# Designing an antibody Fv against a Streptomyces DUF6415 protein

The target is a DUF6415 family natural product biosynthesis protein from Streptomyces.

Target sequence: MHRIPVDTVAVLVAKTLVPYNLKPPDGEIEVLRSGLARHGEQLRGEVVRLGRADAAAAALEDWRALIGSGPENSPLGAWNHARALARAVKAFRHVIDSGPTEP

Starting Fv, numbered sequentially along each chain: VH: EVQLVQSGAEVKKPGESLKISCKGSGYTSTDVFIGWVRQMPGKGLEWMGMIYIAISYTRYSPSFQGQVTISADKSITTAYLQWSSLKASDTAMYYCARLGPEDEFAIFDPWGQGTLVTVSS VL: DIVMTQTPLSSPVTLGQPASISCRSSQSVVFPGNVNLLSWLQQRPGQPPRLLIYKASNRASGVPDRFSGSGAGTDFTLKISRVEAEDVGVYYCMQDKQLPFTFGGGTKVEIK

The two are predicted to dock like this:
Amino acid sequence: MHRIPVDTVAVLVAKTLVPYNLKPPDGEIEVLRSGLARHGEQLRGEVVRLGRADAAAAALEDWRALIGSGPENSPLGAWNHARALARAVKAFRHVIDSGPTEP
Amino acid sequence: EVQLVQSGAEVKKPGESLKISCKGSGYTSTDVFIGWVRQMPGKGLEWMGMIYIAISYTRYSPSFQGQVTISADKSITTAYLQWSSLKASDTAMYYCARLGPEDEFAIFDPWGQGTLVTVSS
Amino acid sequence: DIVMTQTPLSSPVTLGQPASISCRSSQSVVFPGNVNLLSWLQQRPGQPPRLLIYKASNRASGVPDRFSGSGAGTDFTLKISRVEAEDVGVYYCMQDKQLPFTFGGGTKVEIK
């Protein structure tokens, strides 16, 4: 199965960063978390390979913590975790898309 | 202070196209949802749809799917509502409103001043 | 769709007296954590809607304390403890629990 990676990541972020009260069903949250985790790891690697780790330092730290801890065991834990993943992914994409850091 | 400024009133004939705008100011992020609401003359409010400005991700009310197009220009933090062929029944006041950012529950705040669209022969 | 039903349609009130507006939803508007996703809007004559109350009972910034919201689940009330001339207009409830967002039919408050 083939996906269009750039458009897929952007859509995942937008679906996850809808207004907070528009929380989707738990099954959809797991799909969002899984996709964000997979694409986010690819983007994290790209940030590092492009030599832009300093520009994304906060997002890289957040990513490590989020992947390491997983969601809190609470009614909104999975939703909060998905949203945090999406914010990190958005930051990775910004760093990659902005081009080289200053000379 | 966050503000939404809409384009001016329009007088049109049936069959003409139209694109009205809603420009945000007082925030720099394109990571916002802008919603569109219709108010027909003497009637209540109807949610038409919303758009996430940064990537033009749209959600339509089923009642308006295929009836209008919602779009955005993130470079100027502007959302648009457009018709390819206006009908007399499109005569209404159209409002935009920001749907709250990710940090709180969504609320419709602020609202634009409205754009009156009049479609008559 | 969640249907929002407001009563009364019109509420003529003597200046300084209270007004009370009811809103009922066809489905629960409760979000996890017992949060009631119900807003009240005010539309003064010739003006855009203005947020008054969110989450059933929280006043928006700049809203006088004579406005109060209450209720839970499917039954909600907006009260104006002492109606002033500037309170003339149409009041709408709105659920922001799920898409499509839906509004009540409105209640016109006027001075008699």

All structures and binding outcomes here are computed predictions, not measurements.

## The light-chain loops and CDR-H3

Problem 1. The starting Fv is the first template, the design that each trial modifies and is compared with. What does VL P32N/D96T/F101V do?

Solution. It is predicted to impair binding. In the template, VL P32 rests on target L76, VL F101 meets target L22, and the VL D96 backbone hydrogen-bonds to target N21. The variant cannot be placed reliably, so lost nonpolar packing is only a possible cause.

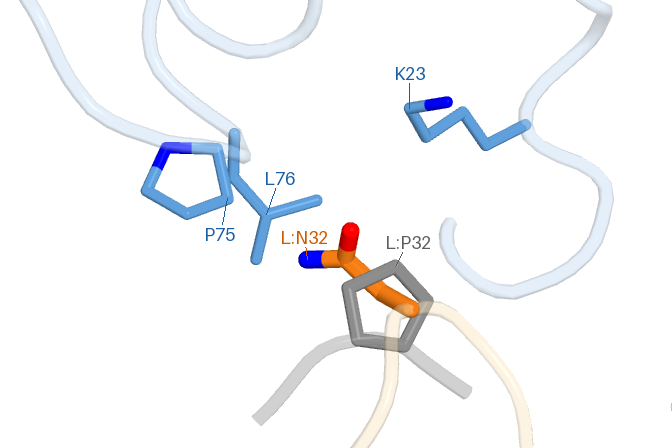
VL P32N, overlaid on the template pose near target K23, P75 and L76, with the old side chain gray, the new orange and the target blue. These views use one predicted model apiece and draw its polar contacts as dashes; the text follows the consensus of the predictions, so the two can differ.

Problem 2. How does VH F105K with VL F31Y fare?

Solution. The variant is predicted to bind far more weakly. Both phenylalanines lie against target Y20 and N21. More polar replacements may suit that patch poorly, but no dependable pose emerges.

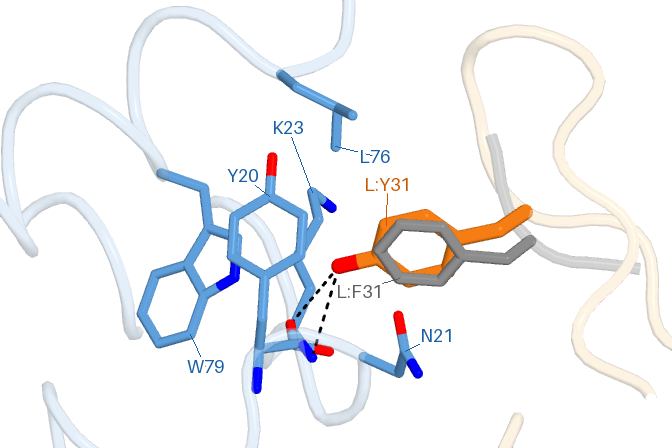
VL F31Y beside target Y20, N21, K23, L76 and W79.

Problem 3. What follows from VH E102W/F105W with VL F31N?

Solution. It is inferior by the score. VH W105 keeps target Y20 and N21, and VH position 102 stays peripheral. VL N31 gives up the ring's packing and only grazes target L76, which may outweigh a new hydrogen bond from VL D96 to target N21.

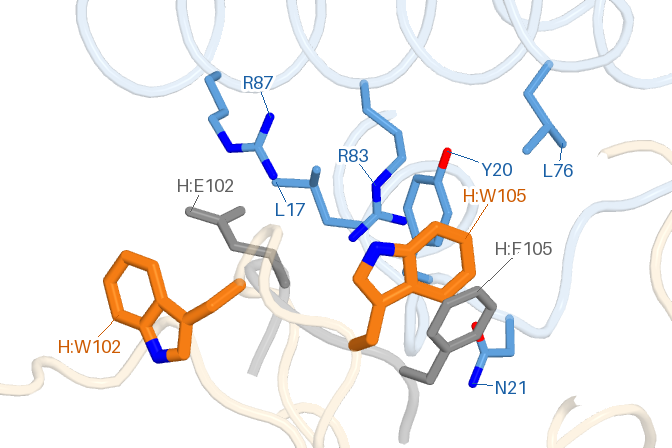
VH E102W/F105W near target Y20, N21, R83 and R87.

Problem 4. What is the effect of VL F31H/F101L?

Solution. Weaker binding is predicted. VL H31 retains most of the old contacts but loses target K23, while VL L101 scarcely reaches target L22. The smaller side chains probably fill these sites less well.

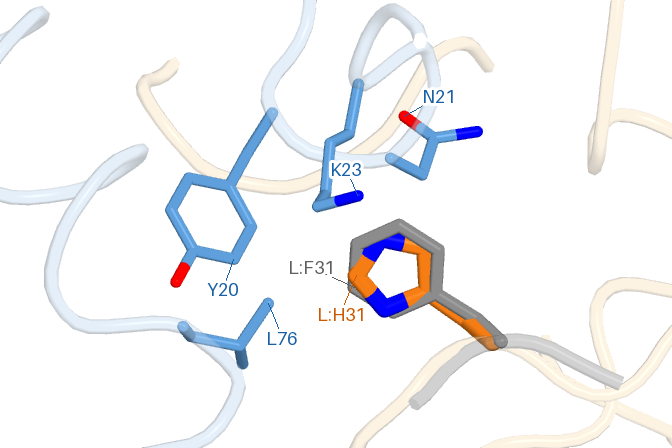
VL F31H with target Y20, N21, K23 and L76.

Problem 5. How does VH G100L/A106H with VL F31W compare?

Solution. It is predicted to impair binding. VH G100 has no stable target contact, but VH A106 sits against target P19, its backbone bonded to target N21. Histidine there, or tryptophan beside target Y20, might crowd the loop, though the pose is uncertain.

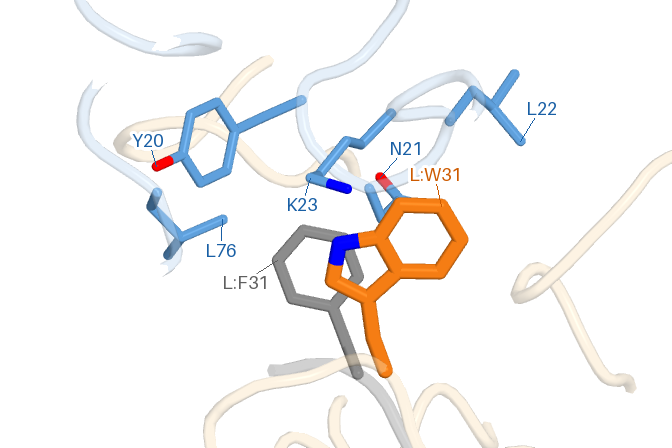
VL F31W, overlaid on the template pose near target Y20, N21, L22, K23 and L76.

Problem 6. What happens with VL L37M/K97A?

Solution. This variant is predicted to bind far more tightly and becomes the template. Local contacts hardly explain it: VL M37 still meets target N21, which VL A97 only brushes. However, the pose shifts. VH F33 and M50 gain target L22 and VH Y52 gains target V18, while VH F33 leaves target P19 and VH D31 loses its salt bridge to target K90. Better hydrophobic burial may account for the gain, but neither substitution can be credited alone.

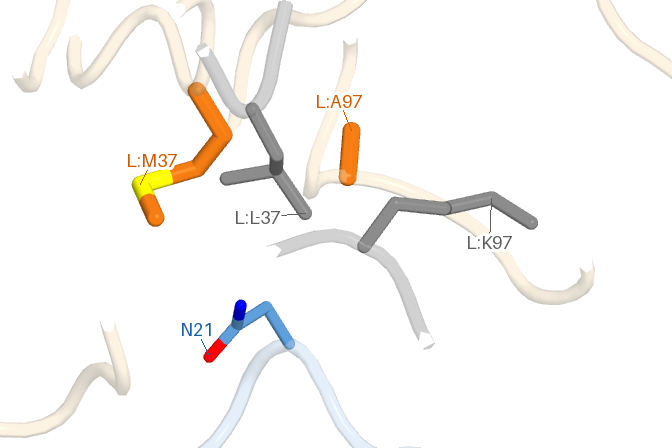
VL L37M/K97A beside target N21.

## CDR-H2 and the acidic residues of CDR-H3

Problem 7. What does VH Y57D with VL M37S do to this template?

Solution. It is predicted to impair binding severely. VH Y57 lies along target K15 and E28, hydrogen-bonding to the glutamate. Aspartate could repel that residue, and VL S37 may fall short of target N21, but no reliable pose confirms either idea.

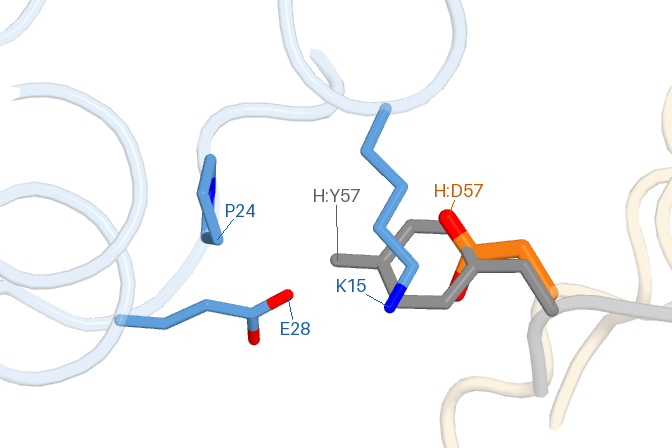
VH Y57D, overlaid on the template pose near target K15, P24 and E28.

Problem 8. How does VH Y52F/E104F fare?

Solution. It is far inferior by the score. VH F104 keeps the backbone hydrogen bond with target Y20 but cannot form the salt bridge to target R83, and VH F52 loses target V18. The pose slides toward the starting arrangement, taking VH F33 and M50 off target L22.

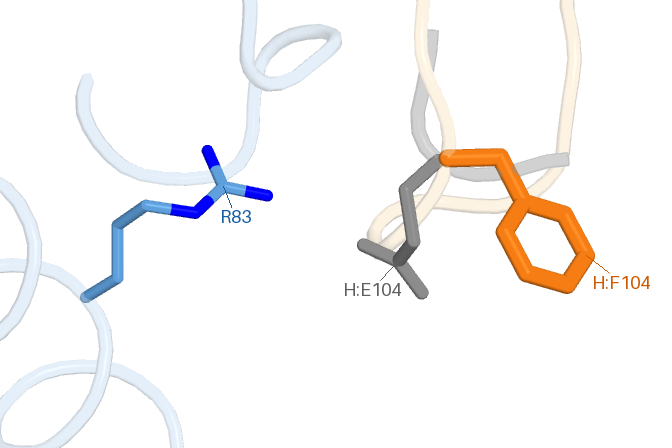
VH E104F beside target R83.

Problem 9. What about VH E102S/E104P with VL D96G?

Solution. Much weaker binding is predicted. The backbone bonds to target Y20 and N21 survive, and VH position 102 remains unengaged. Again the bridge to target R83 disappears and the pose shifts, shedding contacts with target L22. Backbone bonds alone seem unable to hold the arrangement.

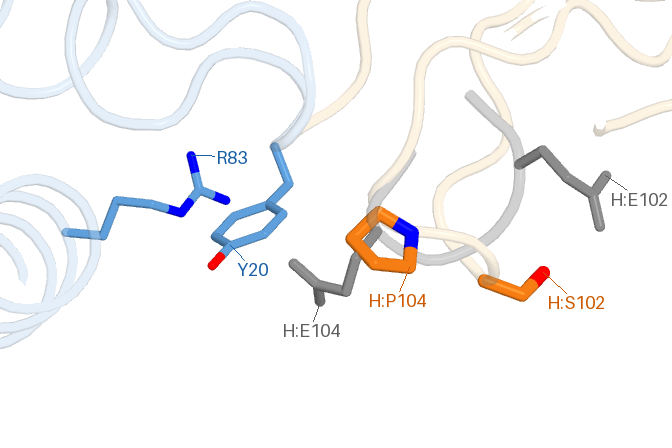
VH E102S/E104P near target Y20 and R83.

Problem 10. What results from VH Y57I with VL A97D/F101M?

Solution. The trial is far inferior by the score and yields no trustworthy pose. Isoleucine cannot reproduce the tyrosine's hydrogen bond to target E28. A new charge near target N21 and the loss of a ring against target L22 may also matter.

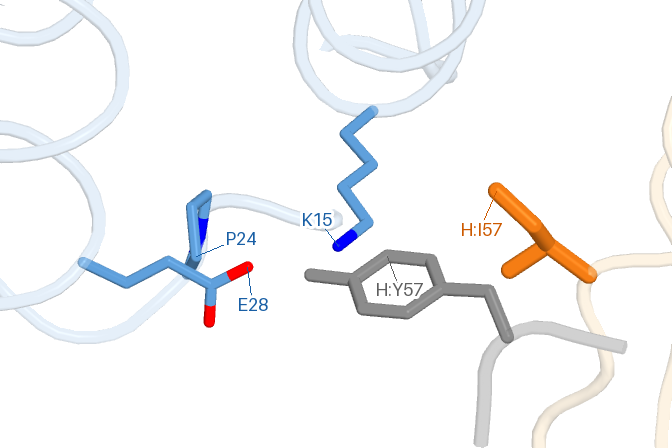
VH Y57I with target K15, P24 and E28.

Problem 11. How does VH Y57F/F105N compare?

Solution. It is predicted to bind much more weakly. The substitutions remove the hydroxyl suited to target E28 and the ring covering target Y20 and N21. With the pose unresolved, either loss could be responsible.

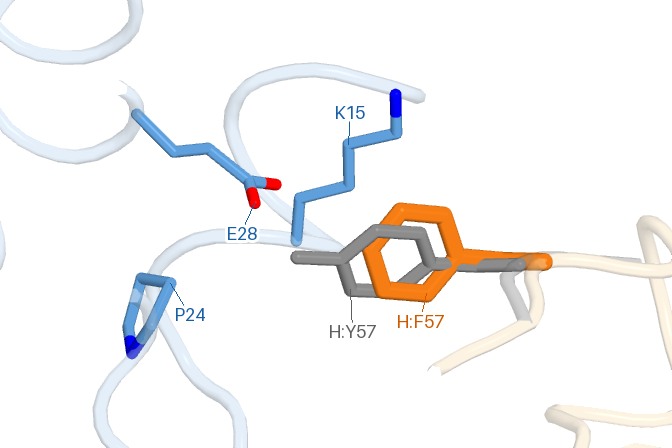
VH Y57F, overlaid on the template pose near target K15, P24 and E28.

## Around the target's V18–P25 loop

Problem 12. What does VH F33I with VL V29L/F31M do?

Solution. It is predicted to improve binding and becomes the template. VH I33 keeps target L22 but releases V18, VL M31 preserves contact with target Y20 and N21, and VL position 29 stays out of the interface. VH R59 trades packing on target P25 for hydrogen bonds to the target backbone at L22 and K23, and VL L99 replaces VH L99 against target L22. These indirect changes may explain the benefit.

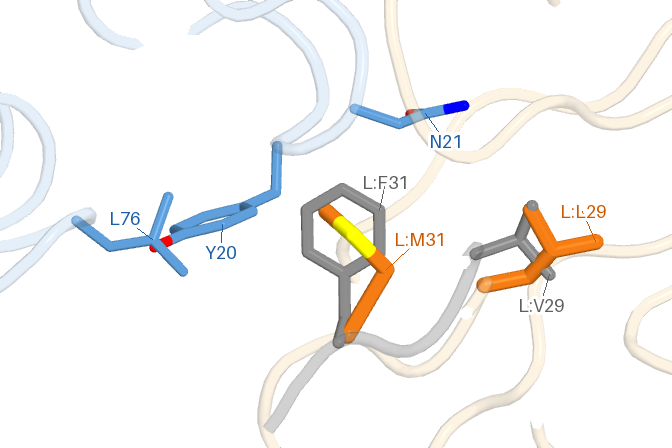
VL V29L/F31M with target Y20, N21 and L76.

Problem 13. What is the effect of VH R59Y/F105V?

Solution. It is inferior by the score. VH Y59 loses the arginine's hydrogen bonds and its contact with target P24, while VH V105 reaches target N21 but no longer Y20. Added packing by VH L99 and VL M37 apparently fails to compensate.

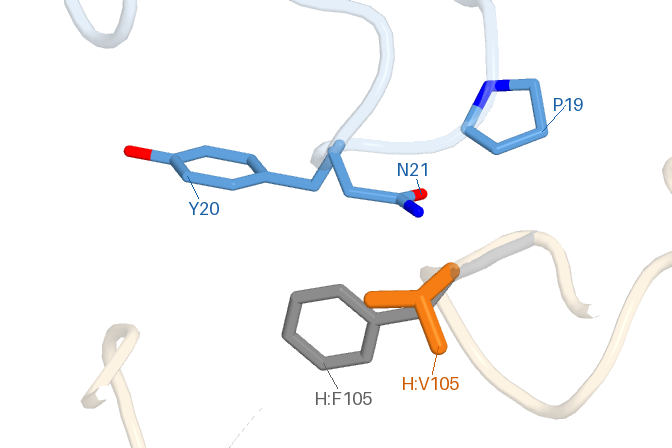
VH F105V near target P19, Y20 and N21.

Problem 14. How does VH F105S/A106Y fare?

Solution. Far weaker binding is predicted. Both positions lose their hold on target residues P19 to L22, and the backbone bond between VH E104 and target Y20 breaks. Tyrosine may be too bulky for the alanine's place, and serine too small to replace a ring.

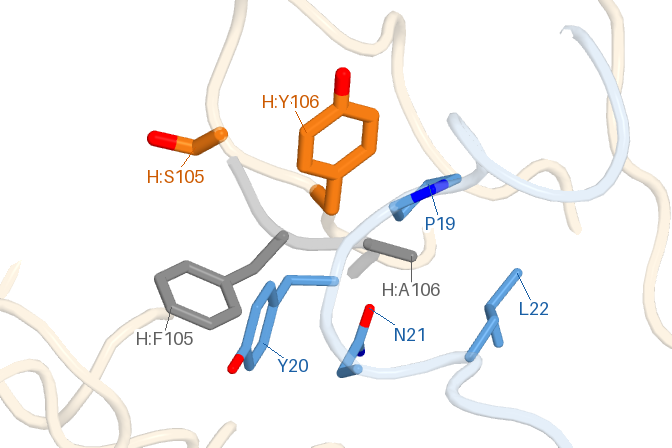
VH F105S/A106Y with target P19, Y20, N21 and L22.

Problem 15. What follows from VH A106M with VL P32W?

Solution. It is predicted to impair binding greatly. VH M106 loses the alanine's contacts, and VH E104 parts from target Y20 and R83. VL W32 exchanges target L76 for N21. Bulk at VH position 106 plausibly pushes CDR-H3 away, though the tryptophan could contribute.

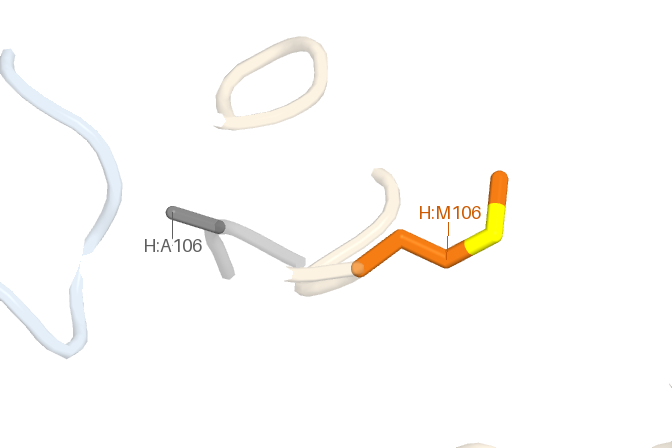
VH A106M, with the template overlaid on the new pose and no target residue close enough to draw.

Problem 16. What happens with VH M50V/E104D and VL L99F?

Solution. The variant is far inferior by the score. VH D104 keeps its charge and backbone bond but loses the bridge to target R83, presumably because it is shorter. VH V50 and VL F99 also surrender close packing against target L22.

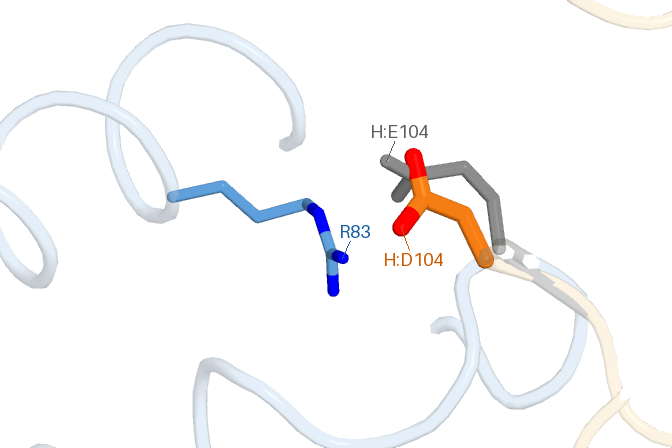
VH E104D beside target R83.

Problem 17. How does VH Y57R with VL Q98T compare?

Solution. It is predicted to bind far more weakly. VH R57 forms a salt bridge with target E28 but brings positive charge near target K15. VH R59 also pairs with that glutamate and abandons the target backbone, while VL T98 loses only a glancing contact. Repulsion and the lost hydrogen bonds probably outweigh the new bridges.

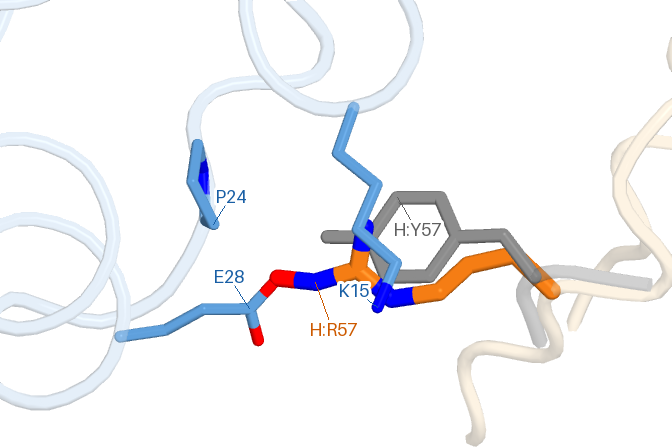
VH Y57R with target K15, P24 and E28.

## The whole interface

The best design comes from trial 12 and is far superior to the start by the score. It carries VH F33I and VL V29L/F31M/L37M/K97A.

Final Fv: VH: EVQLVQSGAEVKKPGESLKISCKGSGYTSTDVIIGWVRQMPGKGLEWMGMIYIAISYTRYSPSFQGQVTISADKSITTAYLQWSSLKASDTAMYYCARLGPEDEFAIFDPWGQGTLVTVSS VL: DIVMTQTPLSSPVTLGQPASISCRSSQSLVMPGNVNMLSWLQQRPGQPPRLLIYKASNRASGVPDRFSGSGAGTDFTLKISRVEAEDVGVYYCMQDAQLPFTFGGGTKVEIK

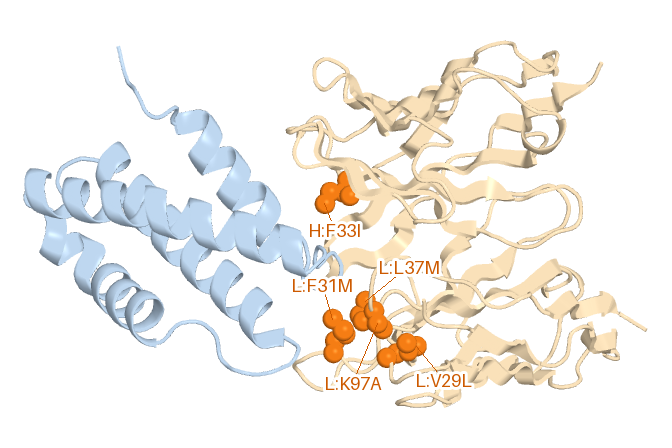
The final complex, with the target pale blue, the binder pale orange and side chains that differ from the start as orange spheres.

Because substitutions always came in groups, preferences at single positions are inferences. The predictions favor a nonpolar pocket for target L22, built from VH I33, M50 and A106 and VL L99 and F101. They favor covering target Y20 and N21 with phenylalanine at VH 105 and methionine at VL 31, with VL P32 alongside. The backbones of VH E104, VH A106 and VL D96 hydrogen-bond to those same two target residues.

Around this core, VH Y52 and I55 supply packing near target A14. The preferred polar partners are a glutamate at VH 104 long enough to reach target R83, a tyrosine at VH 57 spanning target K15 and E28, and an arginine at VH 59 bonded to the target loop's backbone. The predictions disfavor bulk at VH 106, small or polar residues at VH 105, either charge at VH 57, and changes that loosen the pocket around target L22.